Editing a minibinder against an NADH:quinone oxidoreductase

The target is the FMN dependent NADH:quinone oxidoreductase from Candidatus Pelagibacterales.

Target sequence: MNILHLDSSARKEESVSRKLAKELVNKLKKNNDQLVYRDISSNIPFVAGIKGAGFIIPEEDRTEQDKELFKFSDELVDEVLAADTIVISTPIYNFGPPAAAKAWFDLVARAGKTFKYEPTGPIGLIGGGKKVYLVVTSGGVPVDSPVDFCTPWFKQALNFLGISDIEIIDSSQLNINDDNLKKAQEKINNL

Starting binder: GNIVIYVEDRESYLLDEDTGELVKKVPGFTAVQVLEFLKEHPELFSDIEKAHRYLEEEAEKER

All structures and binding effects here are a model's predictions, presumably reasonable but not measured.

The first variant is A31K+F45Q. The binder's Ala31, in its first helix, rests against target Val36, and its loop residue Phe45 lies against target Gln34. The modelled interaction gets much weaker, and no reliable pose emerges. A long, charged lysine may not fit where alanine sat, though either edit could be responsible.

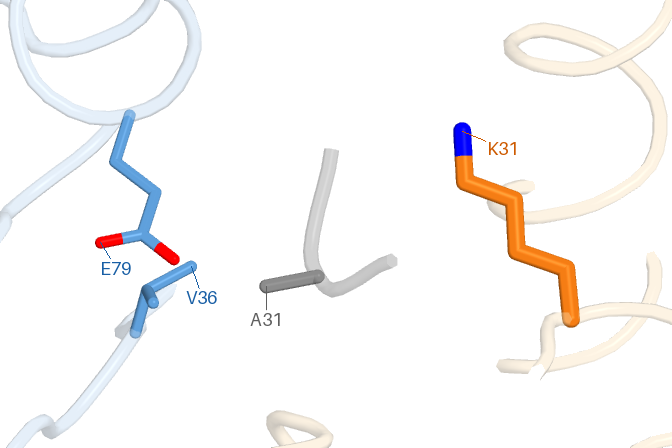
A31K laid onto the parent's pose, with the old side chain gray, the new one orange, and target Val36 and Glu79 blue. Each close-up shows one of several predicted models, with close polar atoms joined by dashes; the text goes by what most predictions agree on, which may be fewer bonds.

Q33E alters a glutamine in the same helix that has no lasting contact with the target. This edit alone is predicted to weaken binding greatly, leaving the binder's placement uncertain. Direct contacts do not explain it. Perhaps the added negative charge is unwelcome because neighboring binder Val32 sits against target Asp78 and Glu79.

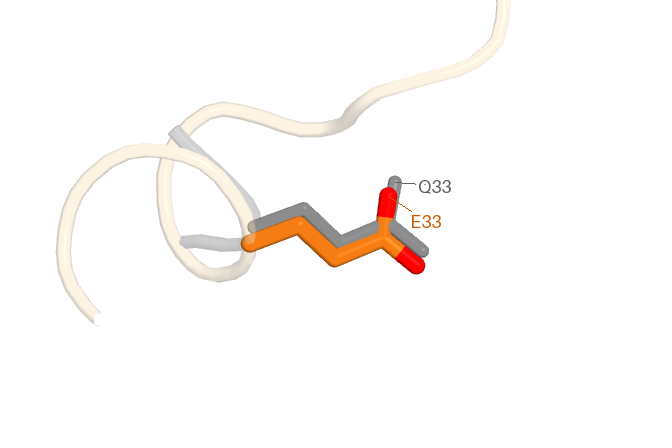
Q33E, with no target residue near enough to draw.

V7A shortens a residue in the binder's first strand, where valine forms a backbone-to-backbone hydrogen bond with target Tyr37 and touches target Arg38. The modelled interaction gets stronger, and this variant becomes the parent. Alanine keeps both contacts, while binder Ala31 and Leu35 lose touch with target Val36. A smaller side chain may let the paired strands settle more comfortably.

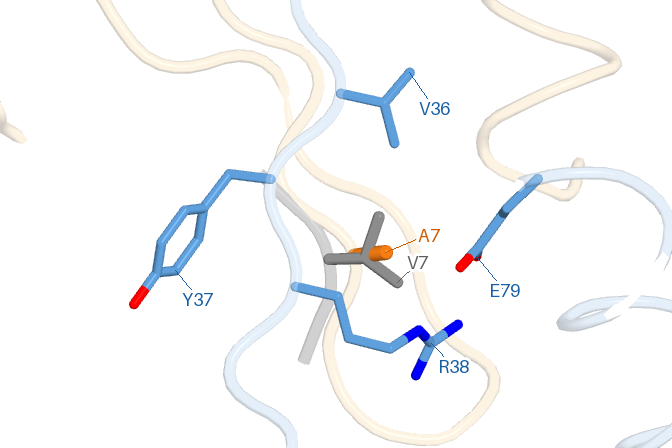
V7A beside target Val36, Tyr37, Arg38 and Glu79.

A7S+E8N changes that alanine, still paired with target Tyr37, and binder Glu8, which only grazes target Arg38. Predicted binding is far weaker, with no dependable pose. Serine is small too, so its polarity may be the trouble, or the loss of glutamate's charge near the arginine.

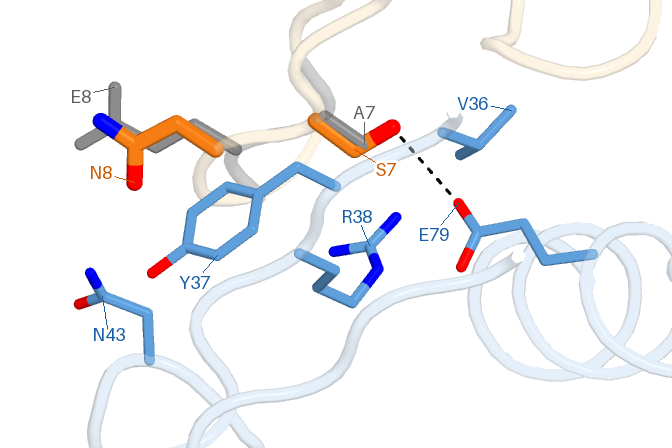
A7S+E8N with target Val36, Tyr37, Arg38, Asn43 and Glu79.

In R10H+L35W, the binder's loop residue Arg10 starts out salt-bridged to target Glu68 and lying against Phe72, while its helical Leu35 touches target Asn2 and Gln34. The pair is predicted to weaken binding sharply, and the binder cannot be placed with confidence. Histidine probably lacks the reach and charge for the salt bridge, and tryptophan may crowd the helix face.

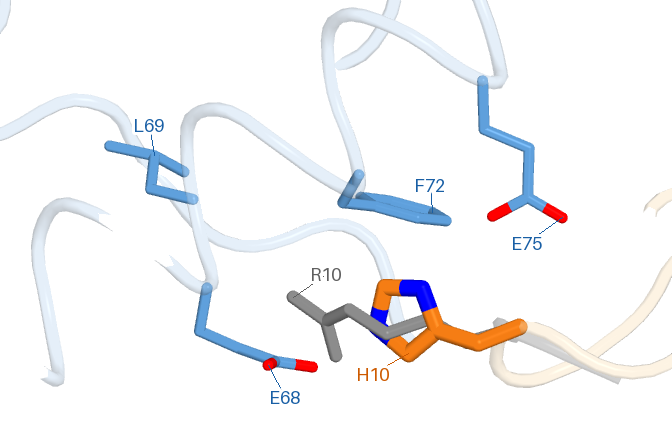
R10H near target Glu68, Leu69, Phe72 and Glu75.

V32H+F45D replaces the binder's helical Val32, nestled against target Asp78, Glu79 and Ala82, and its Phe45, beside target Gln34. The modelled interaction becomes much weaker and loses its defined pose. Histidine may be too large and polar for the valine's niche, although the aspartate could contribute.

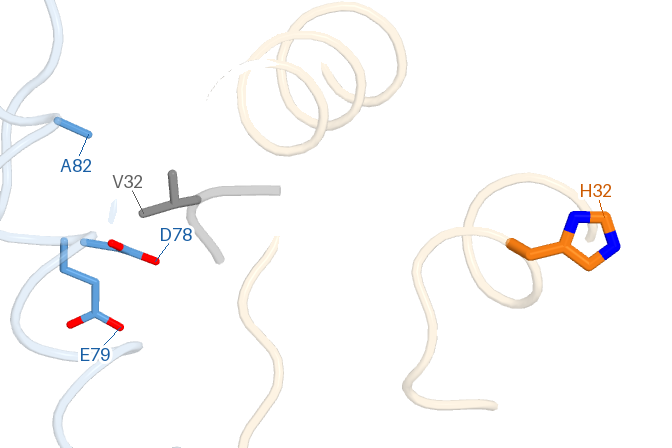
V32H laid onto the parent's pose, with target Asp78, Glu79 and Ala82.

Next comes D9N+K39G. The binder's Asp9, in a loop, hydrogen-bonds through its backbone to target Arg38, and its helical Lys39 brushes target Asn2. These edits are predicted to strengthen binding, and both carry forward. Binder Asn9 keeps the bond and adds contact with target Asn43. Binder Gly39 grazes target Gln34, which gains a hydrogen bond from the backbone of binder Leu35. A neutral amide may suit the loop, or removing the lysine may let the helix approach more closely.

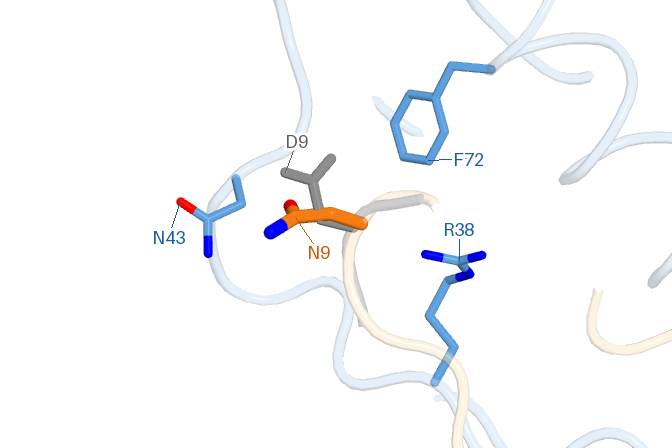
D9N with target Arg38, Asn43 and Phe72.

E17W+G39N edits two lightly engaged binder residues: Glu17, in a loop skimming target Lys22, Asn26 and Lys29, and Gly39, near target Gln34. The modelled interaction weakens. Yet the tryptophan spreads over target His5, Lys22, Val25, Leu35 and Tyr37, with hydrogen bonds to Lys22 and Asn26, and the asparagine bonds to target Asn2. Binder Leu35 loses its backbone bond to target Gln34, so the added contacts may come at the expense of the helix's seating.

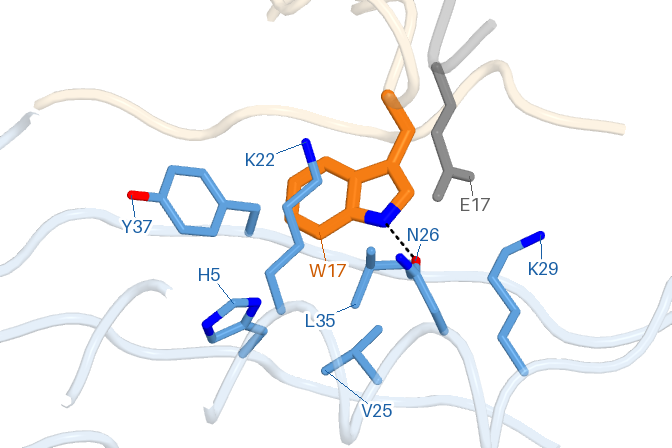
E17W among target His5, Lys22, Val25, Asn26, Lys29, Leu35 and Tyr37.

A7F+F45L changes binder Ala7, against target Tyr37 and Arg38, and binder Phe45, now touching target Asn32 and Gln34. Predicted binding weakens greatly, with no trustworthy pose. Since alanine already outperforms valine at position 7, a phenyl ring there plausibly obstructs strand pairing.

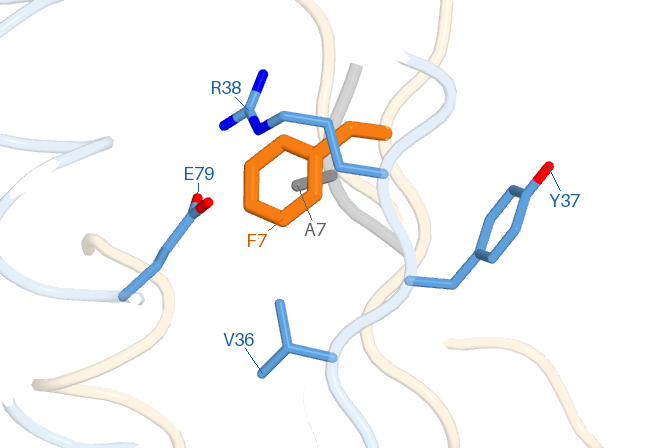
A7F beside target Val36, Tyr37, Arg38 and Glu79.

P42I+F45R replaces two binder loop residues, Pro42, which skims target Asn32, and Phe45, against target Asn32 and Gln34. The modelled interaction is essentially unchanged, so the parent stays. Isoleucine remains peripheral, while arginine bonds to the backbone of target Asn32 and still touches Gln34. Binder Glu17 also gains a salt bridge to target Lys29. The aromatic ring appears dispensable.

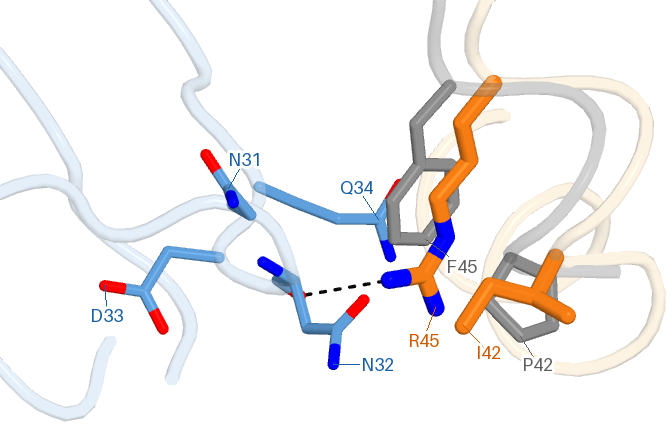
P42I+F45R near target Asn31, Asn32, Asp33 and Gln34.

Y6G+R10K edits the binder's strand residue Tyr6, which leans on target Tyr37, and its Arg10, now salt-bridged to target Glu68 and Glu75 and lying along Lys71 and Phe72. The variant is predicted to bind more weakly. Glycine hardly reaches the target tyrosine, and lysine retains only target Glu68 and Phe72. Lost aromatic packing, a floppier strand and the absence of arginine's broad charged group could each matter.

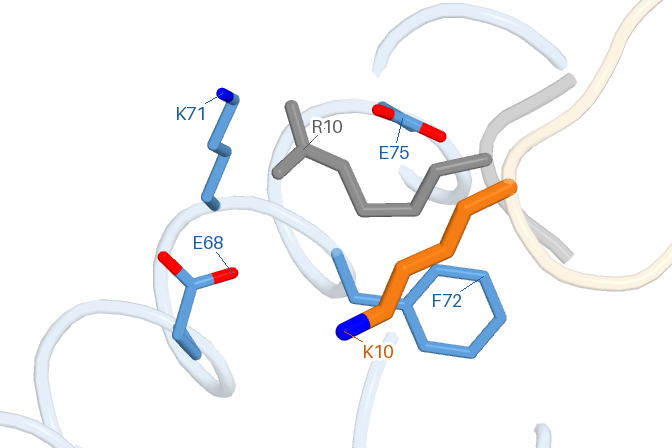
R10K with target Glu68, Lys71, Phe72 and Glu75.

S12V+F45S alters binder Ser12, a second-strand residue without steady target contact, and binder Phe45, still against target Asn32 and Gln34. The modelled interaction strengthens, making this the new parent. Neither new side chain holds on to the target, but binder Glu17 gains a salt bridge to target Lys29, and binder Ala31 meets target Glu79. The benefit is probably indirect: valine favors strands, and serine suits exposed loops. The salt bridge alone is an unlikely explanation, since it also appears with P42I+F45R.

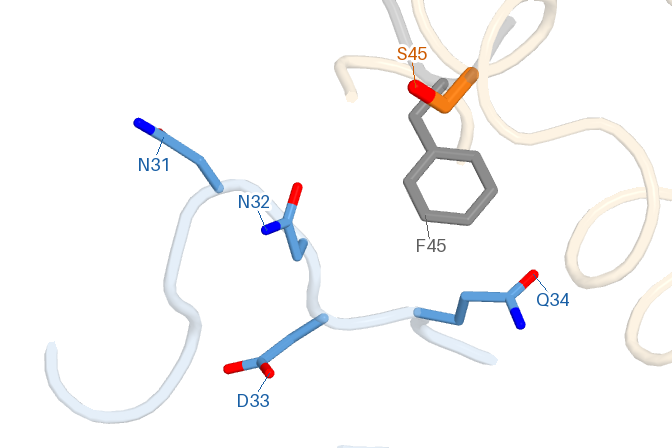
F45S near target Asn31, Asn32, Asp33 and Gln34.

In G1R+N9D, the outgoing binder Gly1 makes backbone hydrogen bonds with target Lys29 and Asn31, while binder Asn9 engages target Arg38 and Asn43. The edits are predicted to weaken binding. The new arginine finds no stable contact, and the aspartate keeps its bond to target Arg38 but loses Asn43. Glycine's flexibility may be what lets the terminus dock, though either loss could count.

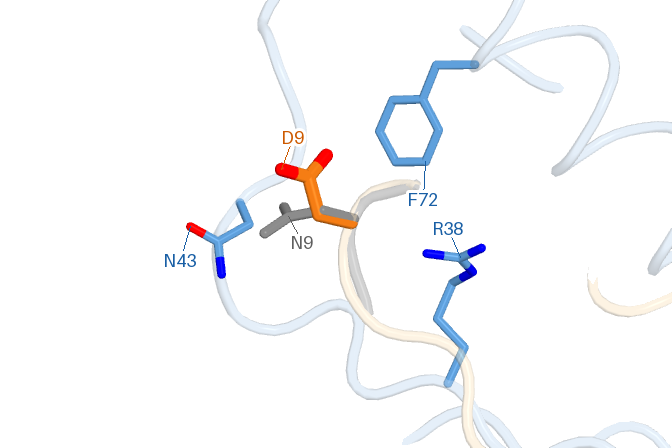
N9D with target Arg38, Asn43 and Phe72.

G1A+G39R replaces two binder glycines, the terminal one bonded to target Lys29 and Asn31 and the helical one near target Gln34. The modelled interaction gets weaker. Arginine hydrogen-bonds to target Met1, Asn2 and Asn32 and touches Gln34, but the alanine disengages. Binder Leu35 also loses its bond to target Gln34 and its contact with Val36. As with G39N, a side chain at position 39 may unseat the helix.

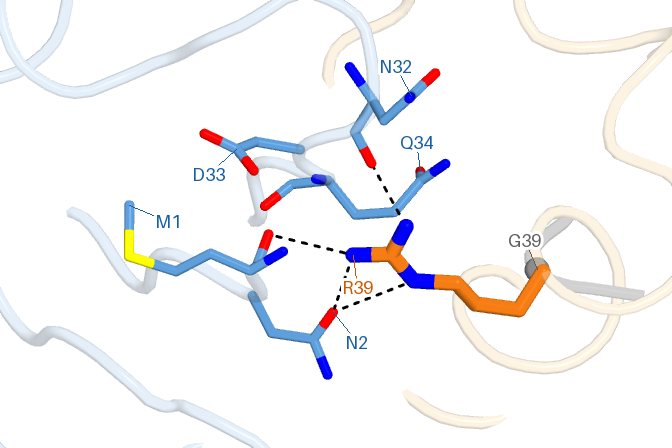
G39R among target Met1, Asn2, Asn32, Asp33 and Gln34.

G1D+A7V changes the same terminal glycine, along with binder Ala7, against target Tyr37 and Arg38. Binding is predicted to weaken. Valine keeps the strand contacts, but the aspartate makes no lasting ones, and binder Leu35 leaves target Val36. This fits a preference for glycine at the terminus and alanine in the strand.

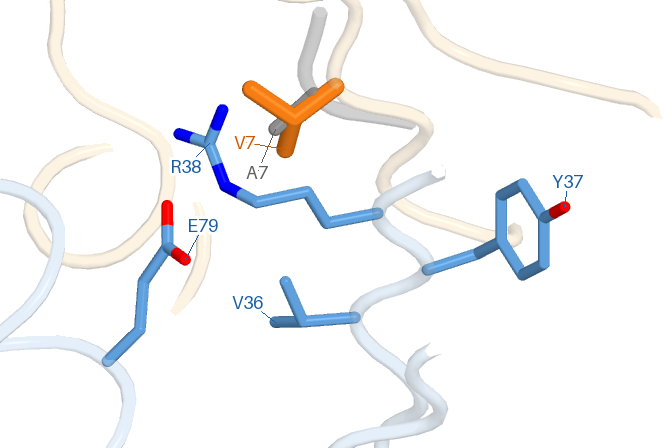
A7V beside target Val36, Tyr37, Arg38 and Glu79.

I5M+E8Y edits the binder's first strand. Its Ile5 pairs with the backbone of target Leu35 and Tyr37 and rests on Val36, while its Glu8 grazes target Arg38 and Asn43. The modelled interaction is far weaker, and no convincing pose remains. Flexible methionine may support the strand less well than branched isoleucine. However, both variants that replace binder Glu8 lose their pose, so that residue may matter too.

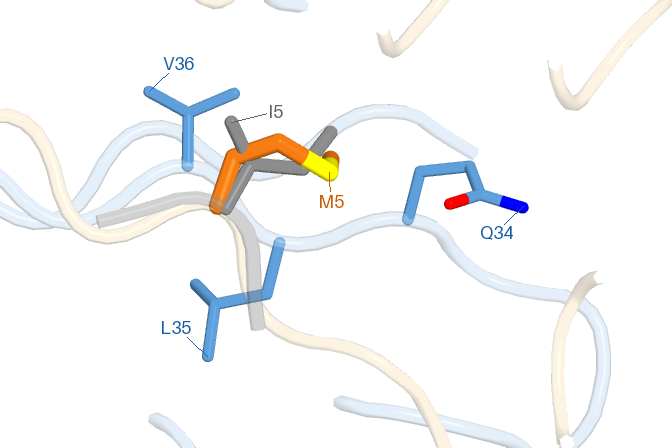
I5M with target Gln34, Leu35 and Val36.

The best design carries V7A+D9N+S12V+K39G+F45S. Its interface is confidently modelled, and its predicted binding is much stronger than that of the starting binder.

Final binder: GNIVIYAENREVYLLDEDTGELVKKVPGFTAVQVLEFLGEHPELSSDIEKAHRYLEEEAEKER

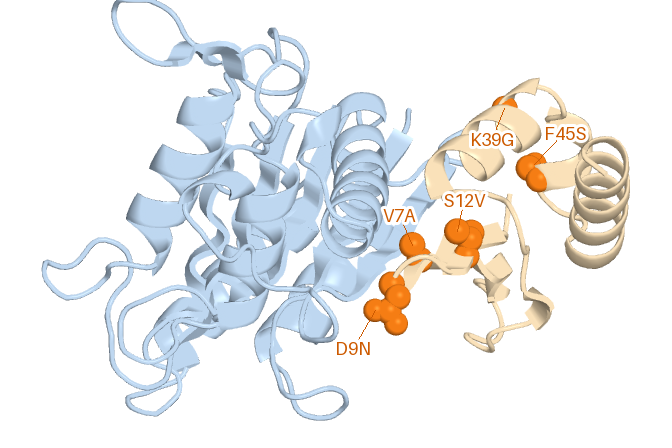
The final complex, with the target pale blue, the binder pale orange, and side chains that differ from the start as orange spheres.

For this target, the predictions favor a binder strand paired with the backbone of target Leu35 and Tyr37, with hydrophobic packing from binder Val4, Ile5 and Tyr6 and a small alanine at position 7. In the following loop, they favor neutral Asn9 beside target Asn43, and binder Arg10 reaching target Glu68 and Glu75. The binder's helix presents compact, nonpolar Ala31 and Val32 around target Glu79, and its Leu35 meets target Gln34 and Val36. Glycine appears preferable at binder positions 1 and 39, and binder Glu17 complements target Lys29. Binder Val12 and Ser45 may help indirectly.

The predictions disfavor glutamate at binder position 33 and extra bulk at position 7. Less certainly, because those edits come in pairs, they also discourage replacing binder Ile5 or Glu8, placing large polar residues at 31 or 32, and adding peripheral contacts at the cost of existing backbone hydrogen bonds.